Biochemist: The target is quinol monooxygenase YgiN from Bacteroidota: MQQLTLAIKFTAPAEKREEFKQILTDLFITISNEKNFVNATIHEGIQNINEFLVYETWNDNLGDFLSIQMKKPYAVQFESTLDALKIVREPAAYSPFAHFGTHKISE

The starting nanobody, numbered sequentially along its chain, is: QVQLVESGGGLVQPRGSLRLSCAASGFTGKIYATSWYRQAPGKEREMVSTIWSLFDFTNYSDSVKGRFTISRDNAKNTVYLHMNSLKPEDTAVYYCNAARGDDEPWGQGTQVTVSS

Structural biologist: The structures and binding effects here are a prediction model's presumably sensible guesses, and none has been measured.

Biochemist: The first candidate gives the nanobody Trp52→Tyr, Leu54→Ile and Phe55→Ser in CDR2. What happens?

Structural biologist: Trp52 rests on target Leu66 and Ser67; Leu54 on target Leu66, Met70, Arg89 and Pro91; and Phe55 on target Leu6, Leu62, Leu66, Pro91, Ala92 and Ala93. The candidate ranks far lower than the start, with no reliable pose. Small, polar serine probably cannot cover that hydrophobic patch, though the replacements aren't separated.

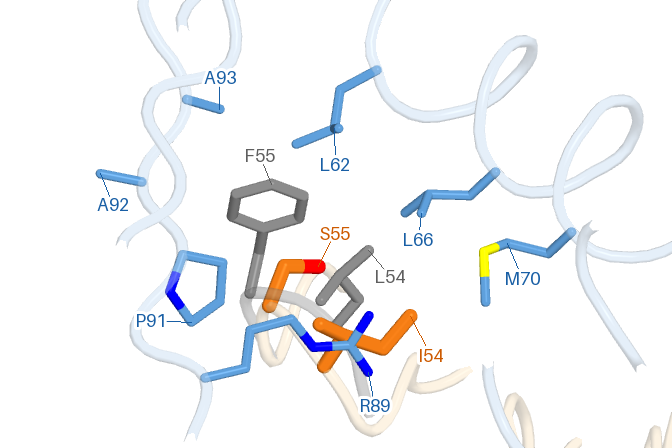
Phe55→Ser and Leu54→Ile overlaid on the earlier pose near target Leu62, Leu66 and Pro91, with old side chains gray, new ones orange and target residues blue. These views use one predicted model apiece and draw its polar contacts as dashes; the discussion ignores those that don't recur across predictions.

Biochemist: What about Gly29→Val, Leu54→Gly, Phe55→Tyr and Asp56→Gly?

Structural biologist: Gly29, in CDR1, and Asp56 have no consistent target contact, while Leu54 and Phe55 cover the patch. Computed binding goes down sharply, and the placement becomes uncertain. Losing leucine's side chain and burying a hydroxyl could both cost.

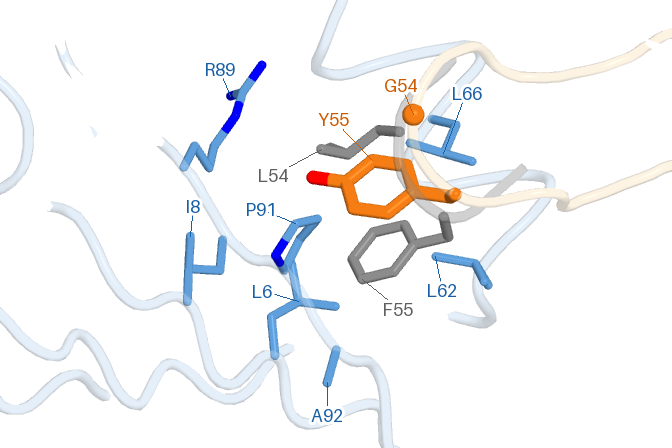
Phe55→Tyr and Leu54→Gly overlaid on the earlier pose near target Leu6, Leu66 and Pro91.

Biochemist: And Phe55→Pro alone?

Structural biologist: That removes the ring spanning the target's helix and strands. It is predicted to be very harmful, leaving no dependable pose. Proline probably covers too little surface and may distort the loop.

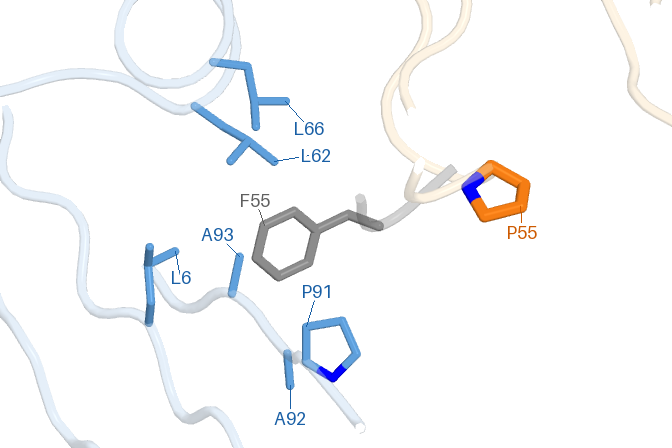
Phe55→Pro overlaid on the earlier pose near target Leu6, Leu62 and Pro91.

Biochemist: How do Tyr32→Arg, Trp52→Phe, Leu54→Phe and Phe57→Leu fare?

Structural biologist: Tyr32 touches target Met70, and Phe57 lies on target Leu62, Gly63 and Leu66, sharing the last with Trp52 and Leu54. Predicted affinity decreases greatly. Without a trustworthy pose, I can only infer that reshaping so much of the binding surface spoils the fit.

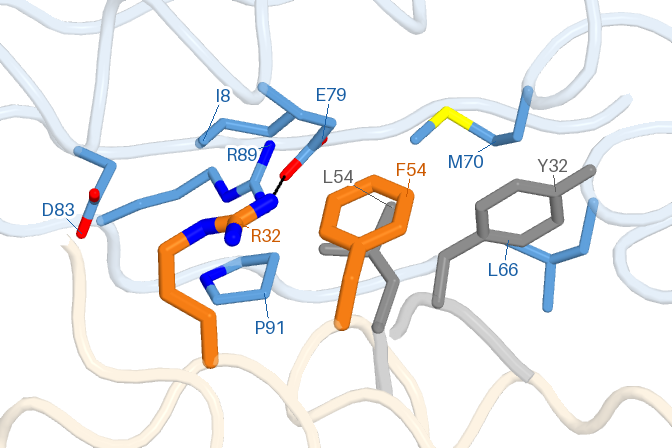
Leu54→Phe and Tyr32→Arg near target Leu66, Met70 and Arg89.

Biochemist: What does Gly29→Ser do?

Structural biologist: Gly29 has no stable partner, and the replacement is predicted to be harmless, without benefit. Serine finds no partner either, so the start remains the working design.

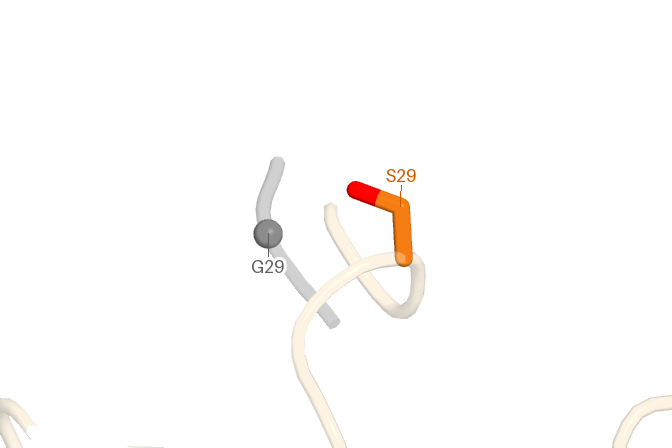
Gly29→Ser, with the old nanobody overlaid on the new pose and no target residue near enough to draw.

Biochemist: And Phe55→Thr?

Structural biologist: This again takes the ring off the hydrophobic patch, and it ranks far lower. No convincing pose emerges; threonine is probably too short and polar.

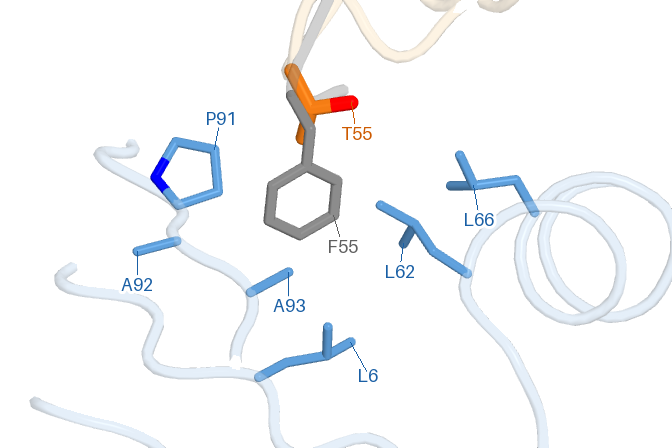
Phe55→Thr overlaid on the earlier pose near target Leu6, Leu62 and Ala93.

Biochemist: Suppose Gly29→Ser comes with Lys30→Arg, Ser53→Lys and Phe57→Tyr?

Structural biologist: Lys30 grazes target Glu79 and Asp83, Gly29 and Ser53 lack steady contacts, and Phe57 lies along the helix. Computed binding stays about level, so nothing is kept. Ser29 meets target Asp83, Arg30 meets target Ser80, Tyr32 reaches target Val76, and Lys53 forms a salt bridge with target Glu79. Tyr57 preserves the ring's contacts. Losses may offset the gains: Phe55 leaves target Leu66, and nanobody Glu104 loses its salt bridge to target Lys71.

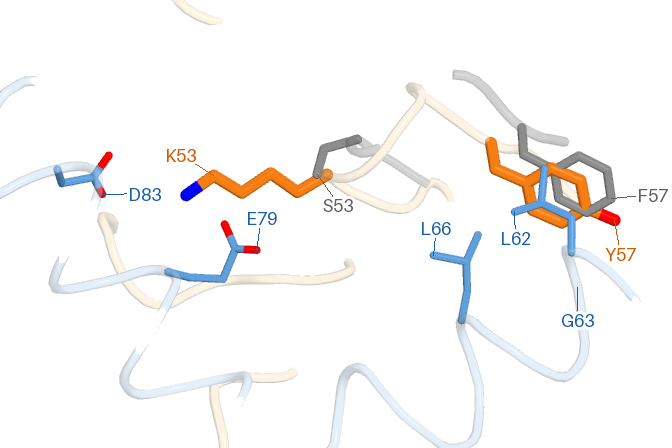
Phe57→Tyr and Ser53→Lys near target Leu62, Leu66 and Glu79.

Biochemist: What about Trp52→Val, Leu54→Val and Phe57→Leu?

Structural biologist: All three original residues press on target Leu66. The set is predicted to impair binding severely, and the pose is unresolved. Smaller side chains plausibly leave that leucine poorly covered.

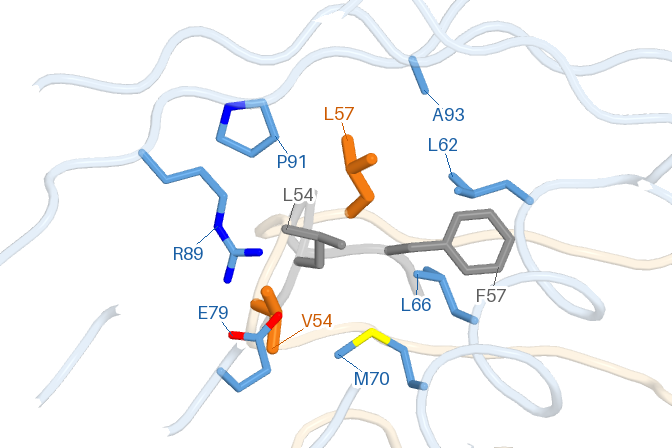
Leu54→Val and Phe57→Leu near target Leu62, Leu66 and Met70.

Biochemist: And Phe55→Ile?

Structural biologist: With the ring gone from between target Leu62 and Pro91, predicted affinity decreases, though less than with proline or threonine. The pose is still uncertain. Hydrophobic bulk seems to compensate only partly for a broad, flat ring.

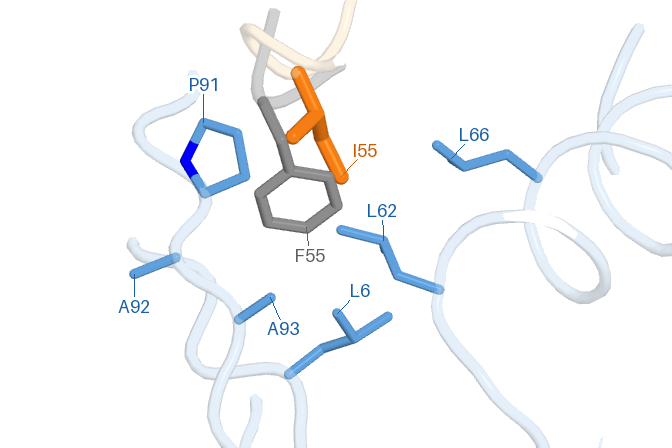
Phe55→Ile near target Leu6, Leu62 and Pro91.

Biochemist: What comes of Lys30→Asp, Tyr32→Gln and Arg100→Ile?

Structural biologist: Lys30 skims the target's two acids, Tyr32 touches target Met70, and Arg100, in CDR3, has no steady partner. The candidate ranks about the same and isn't kept. Asp30 sits near the like charge of target Asp83, Gln32 and Ile100 hold nothing, and Leu54 loses target Arg89. These contacts don't explain the tolerance.

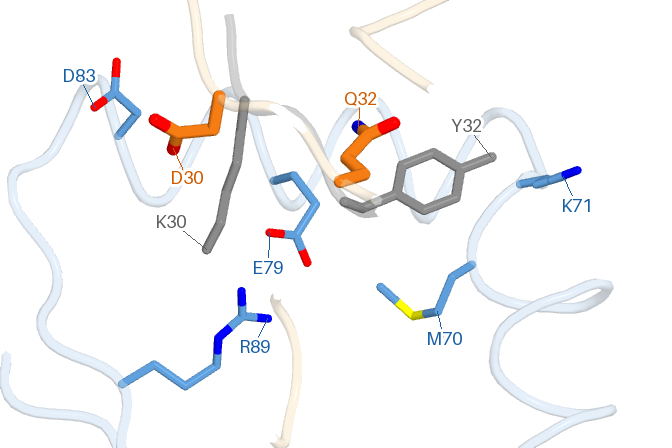
Lys30→Asp and Tyr32→Gln near target Met70, Glu79 and Asp83.

Biochemist: How about Lys30→Arg, Trp52→Tyr, Ser53→Lys and Phe57→Tyr?

Structural biologist: Lys30 is near the acids, Ser53 is unengaged, and both rings lie against target Leu66. Computed binding goes up, making this the working design. The tyrosines keep the old rings' contacts, Arg30 meets target Ser80, and Lys53 pairs with target Glu79. Again Phe55 loses target Leu66, and Glu104 its salt bridge. The similar, neutral candidate had Ser29 and Trp52, which suggests Tyr52 helps here, although its contacts don't show why.

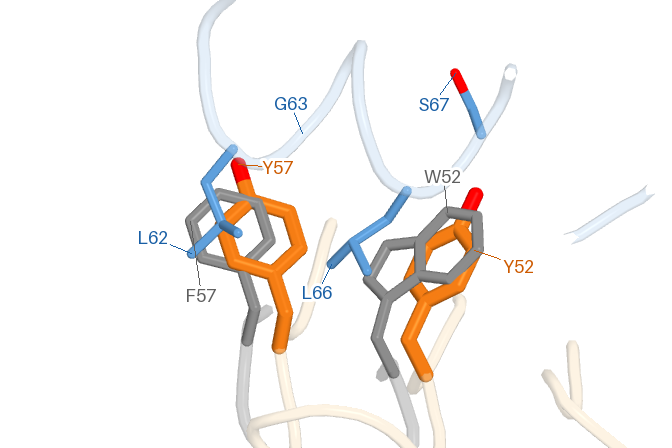
Phe57→Tyr and Trp52→Tyr near target Leu62, Gly63, Leu66 and Ser67.

Biochemist: From there, what do Gly29→Ser, Tyr32→Ser and Arg100→Phe do?

Structural biologist: Gly29 brushes target Glu79 and Asp83, Tyr32 leans on target Met70 and Lys71, and Arg100 grazes target Val76. Predicted affinity increases greatly, and all three are carried forward. Ser29 hydrogen-bonds to target Asp83, which also gains packing and a salt bridge from nanobody Arg30. Ser32 hydrogen-bonds to the backbone of target Met70 and touches target Glu79, while nanobody Ser35 hydrogen-bonds to target Lys71. Phe100 only grazes the valine. A smaller residue at 32 may let CDR1 settle closer, but no single replacement can be credited.

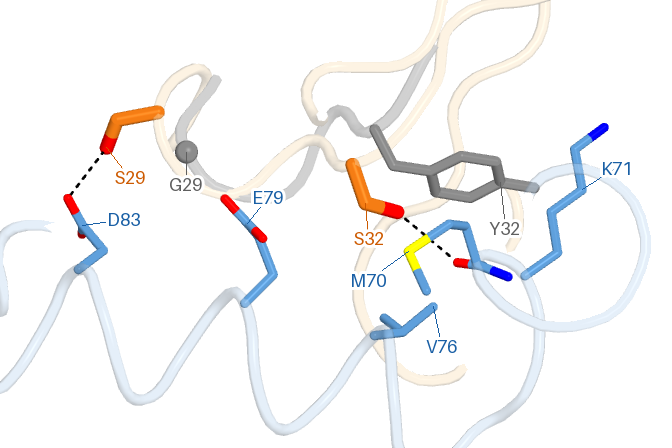
Tyr32→Ser and Gly29→Ser near target Met70, Glu79 and Asp83.

Biochemist: What if Ser29→Gly, Arg30→Lys, Tyr52→Trp and Phe100→Arg restore those starting residues?

Structural biologist: Ser29 and Arg30 hold target Asp83, Tyr52 now touches target Leu66, Ser67 and Met70, and Phe100 skims target Val76. The candidate ranks far below the working design. The bonds to that aspartate vanish, as do the contacts of nanobody Ser32 and Ser35. Lys30 keeps target Ser80, and target Met70 meets Leu54 instead of residue 52. Ser32 apparently needs support from the other positions.

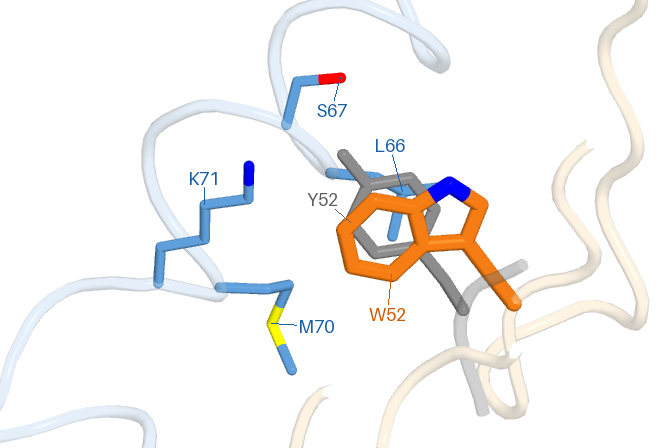
Tyr52→Trp near target Leu66, Ser67, Met70 and Lys71.

Biochemist: What about Leu54→Tyr?

Structural biologist: Leu54 sits among target Leu66, Arg89 and Pro91. The replacement is predicted to be very harmful, with no reliable pose. The space probably cannot take a long, rigid ring.

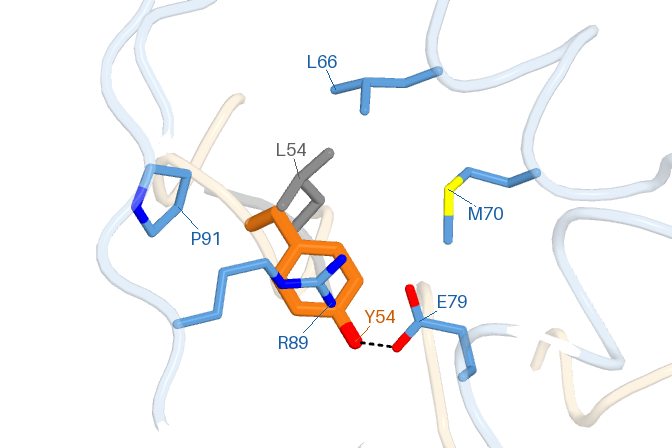
Leu54→Tyr near target Leu66, Arg89 and Pro91.

Biochemist: And Glu104→Arg in CDR3?

Structural biologist: Glu104 now makes only marginal contact with target Lys71. Computed binding goes down steeply, and the placement is uncertain. Reversing the charge beside a lysine likely turns attraction into repulsion.

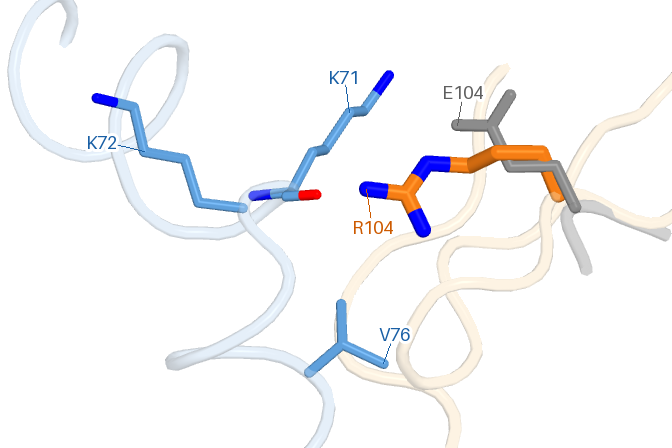
Glu104→Arg overlaid on the earlier pose near target Lys71, Lys72 and Val76.

Biochemist: How does Gly101→Ala fare?

Structural biologist: Gly101 just brushes target Val76. The candidate ranks higher and becomes the working design. Ala101 lightly touches target Val76, Gln77 and Ser80; its methyl may fill a small gap or steady CDR3.

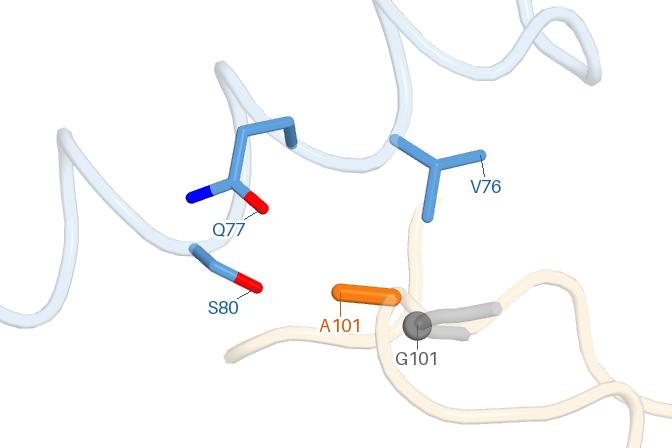
Gly101→Ala near target Val76, Gln77 and Ser80.

Biochemist: And Tyr57→Asn?

Structural biologist: Tyr57 covers target Leu62, Gly63 and Leu66. The replacement is predicted to impair binding. Asn57 retains only target Leu66, probably because a short amide cannot lie across the flat spot that glycine leaves on the helix.

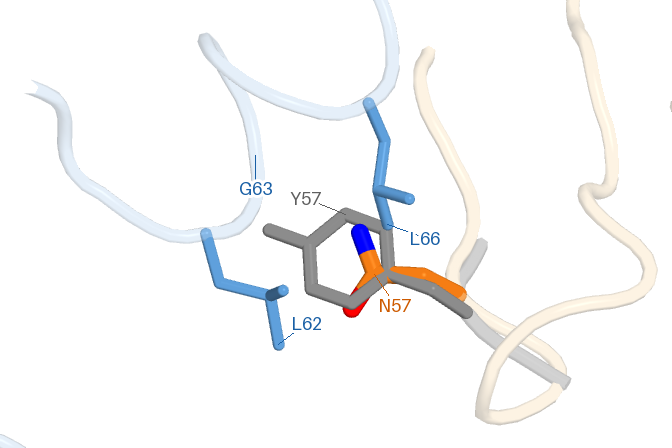
Tyr57→Asn near target Leu62, Gly63 and Leu66.

Biochemist: What about Arg30→Tyr, Tyr52→Phe, Phe55→Thr and Ala99→Gly?

Structural biologist: Arg30 engages target Ser80 and Asp83, Tyr52 the helix, and Phe55 the hydrophobic patch, while Ala99 skims target Lys71 and Val76. Predicted affinity decreases sharply, with no dependable pose. Phe55→Thr, very harmful alone in an earlier prediction, could suffice, and losing the salt bridge may add to it.

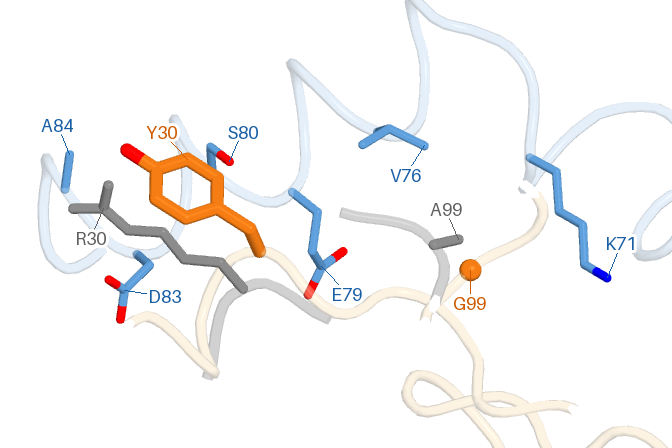
Arg30→Tyr and Ala99→Gly overlaid on the earlier pose near target Lys71, Val76, Ser80 and Asp83.

Biochemist: Which design is best overall?

Structural biologist: The working design that gains Ala101, which ranks far higher than the start. It also carries Ser29, Arg30, Ser32, Tyr52, Lys53, Tyr57 and Phe100: QVQLVESGGGLVQPRGSLRLSCAASGFTSRISATSWYRQAPGKEREMVSTIYKLFDYTNYSDSVKGRFTISRDNAKNTVYLHMNSLKPEDTAVYYCNAAFADDEPWGQGTQVTVSS

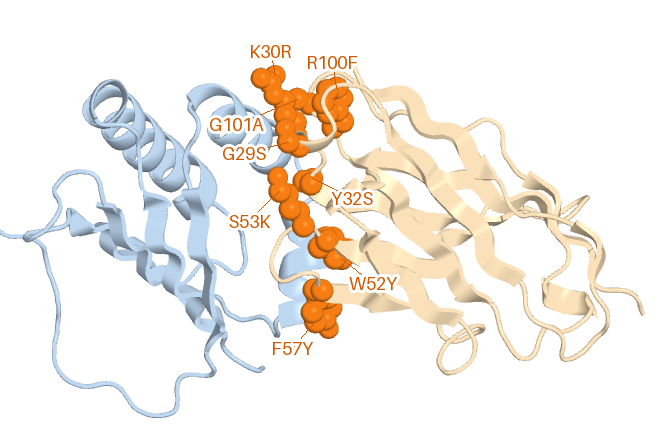
The whole final complex, with the target pale blue, the nanobody pale orange and side chains that differ from the start as orange spheres.

Biochemist: So what does this target want from a binder?

Structural biologist: The predictions favor a closely fitted hydrophobic CDR2: Phe55 on the patch around target Leu6, Leu62 and Pro91, Leu54 beside it, and aromatic rings at 52 and 57, here tyrosines, against target Leu66. Around that core they favor polar partners, supported as a group rather than individually: Lys53 for target Glu79, Ser29 and Arg30 for target Asp83, and small hydrogen-bonding serines at 32 and 35 for the target's Met70 backbone and Lys71. Alanine is preferred to glycine at 101. They argue against losing the ring at 55 or 57, putting a ring at 54, or placing a positive charge at 104.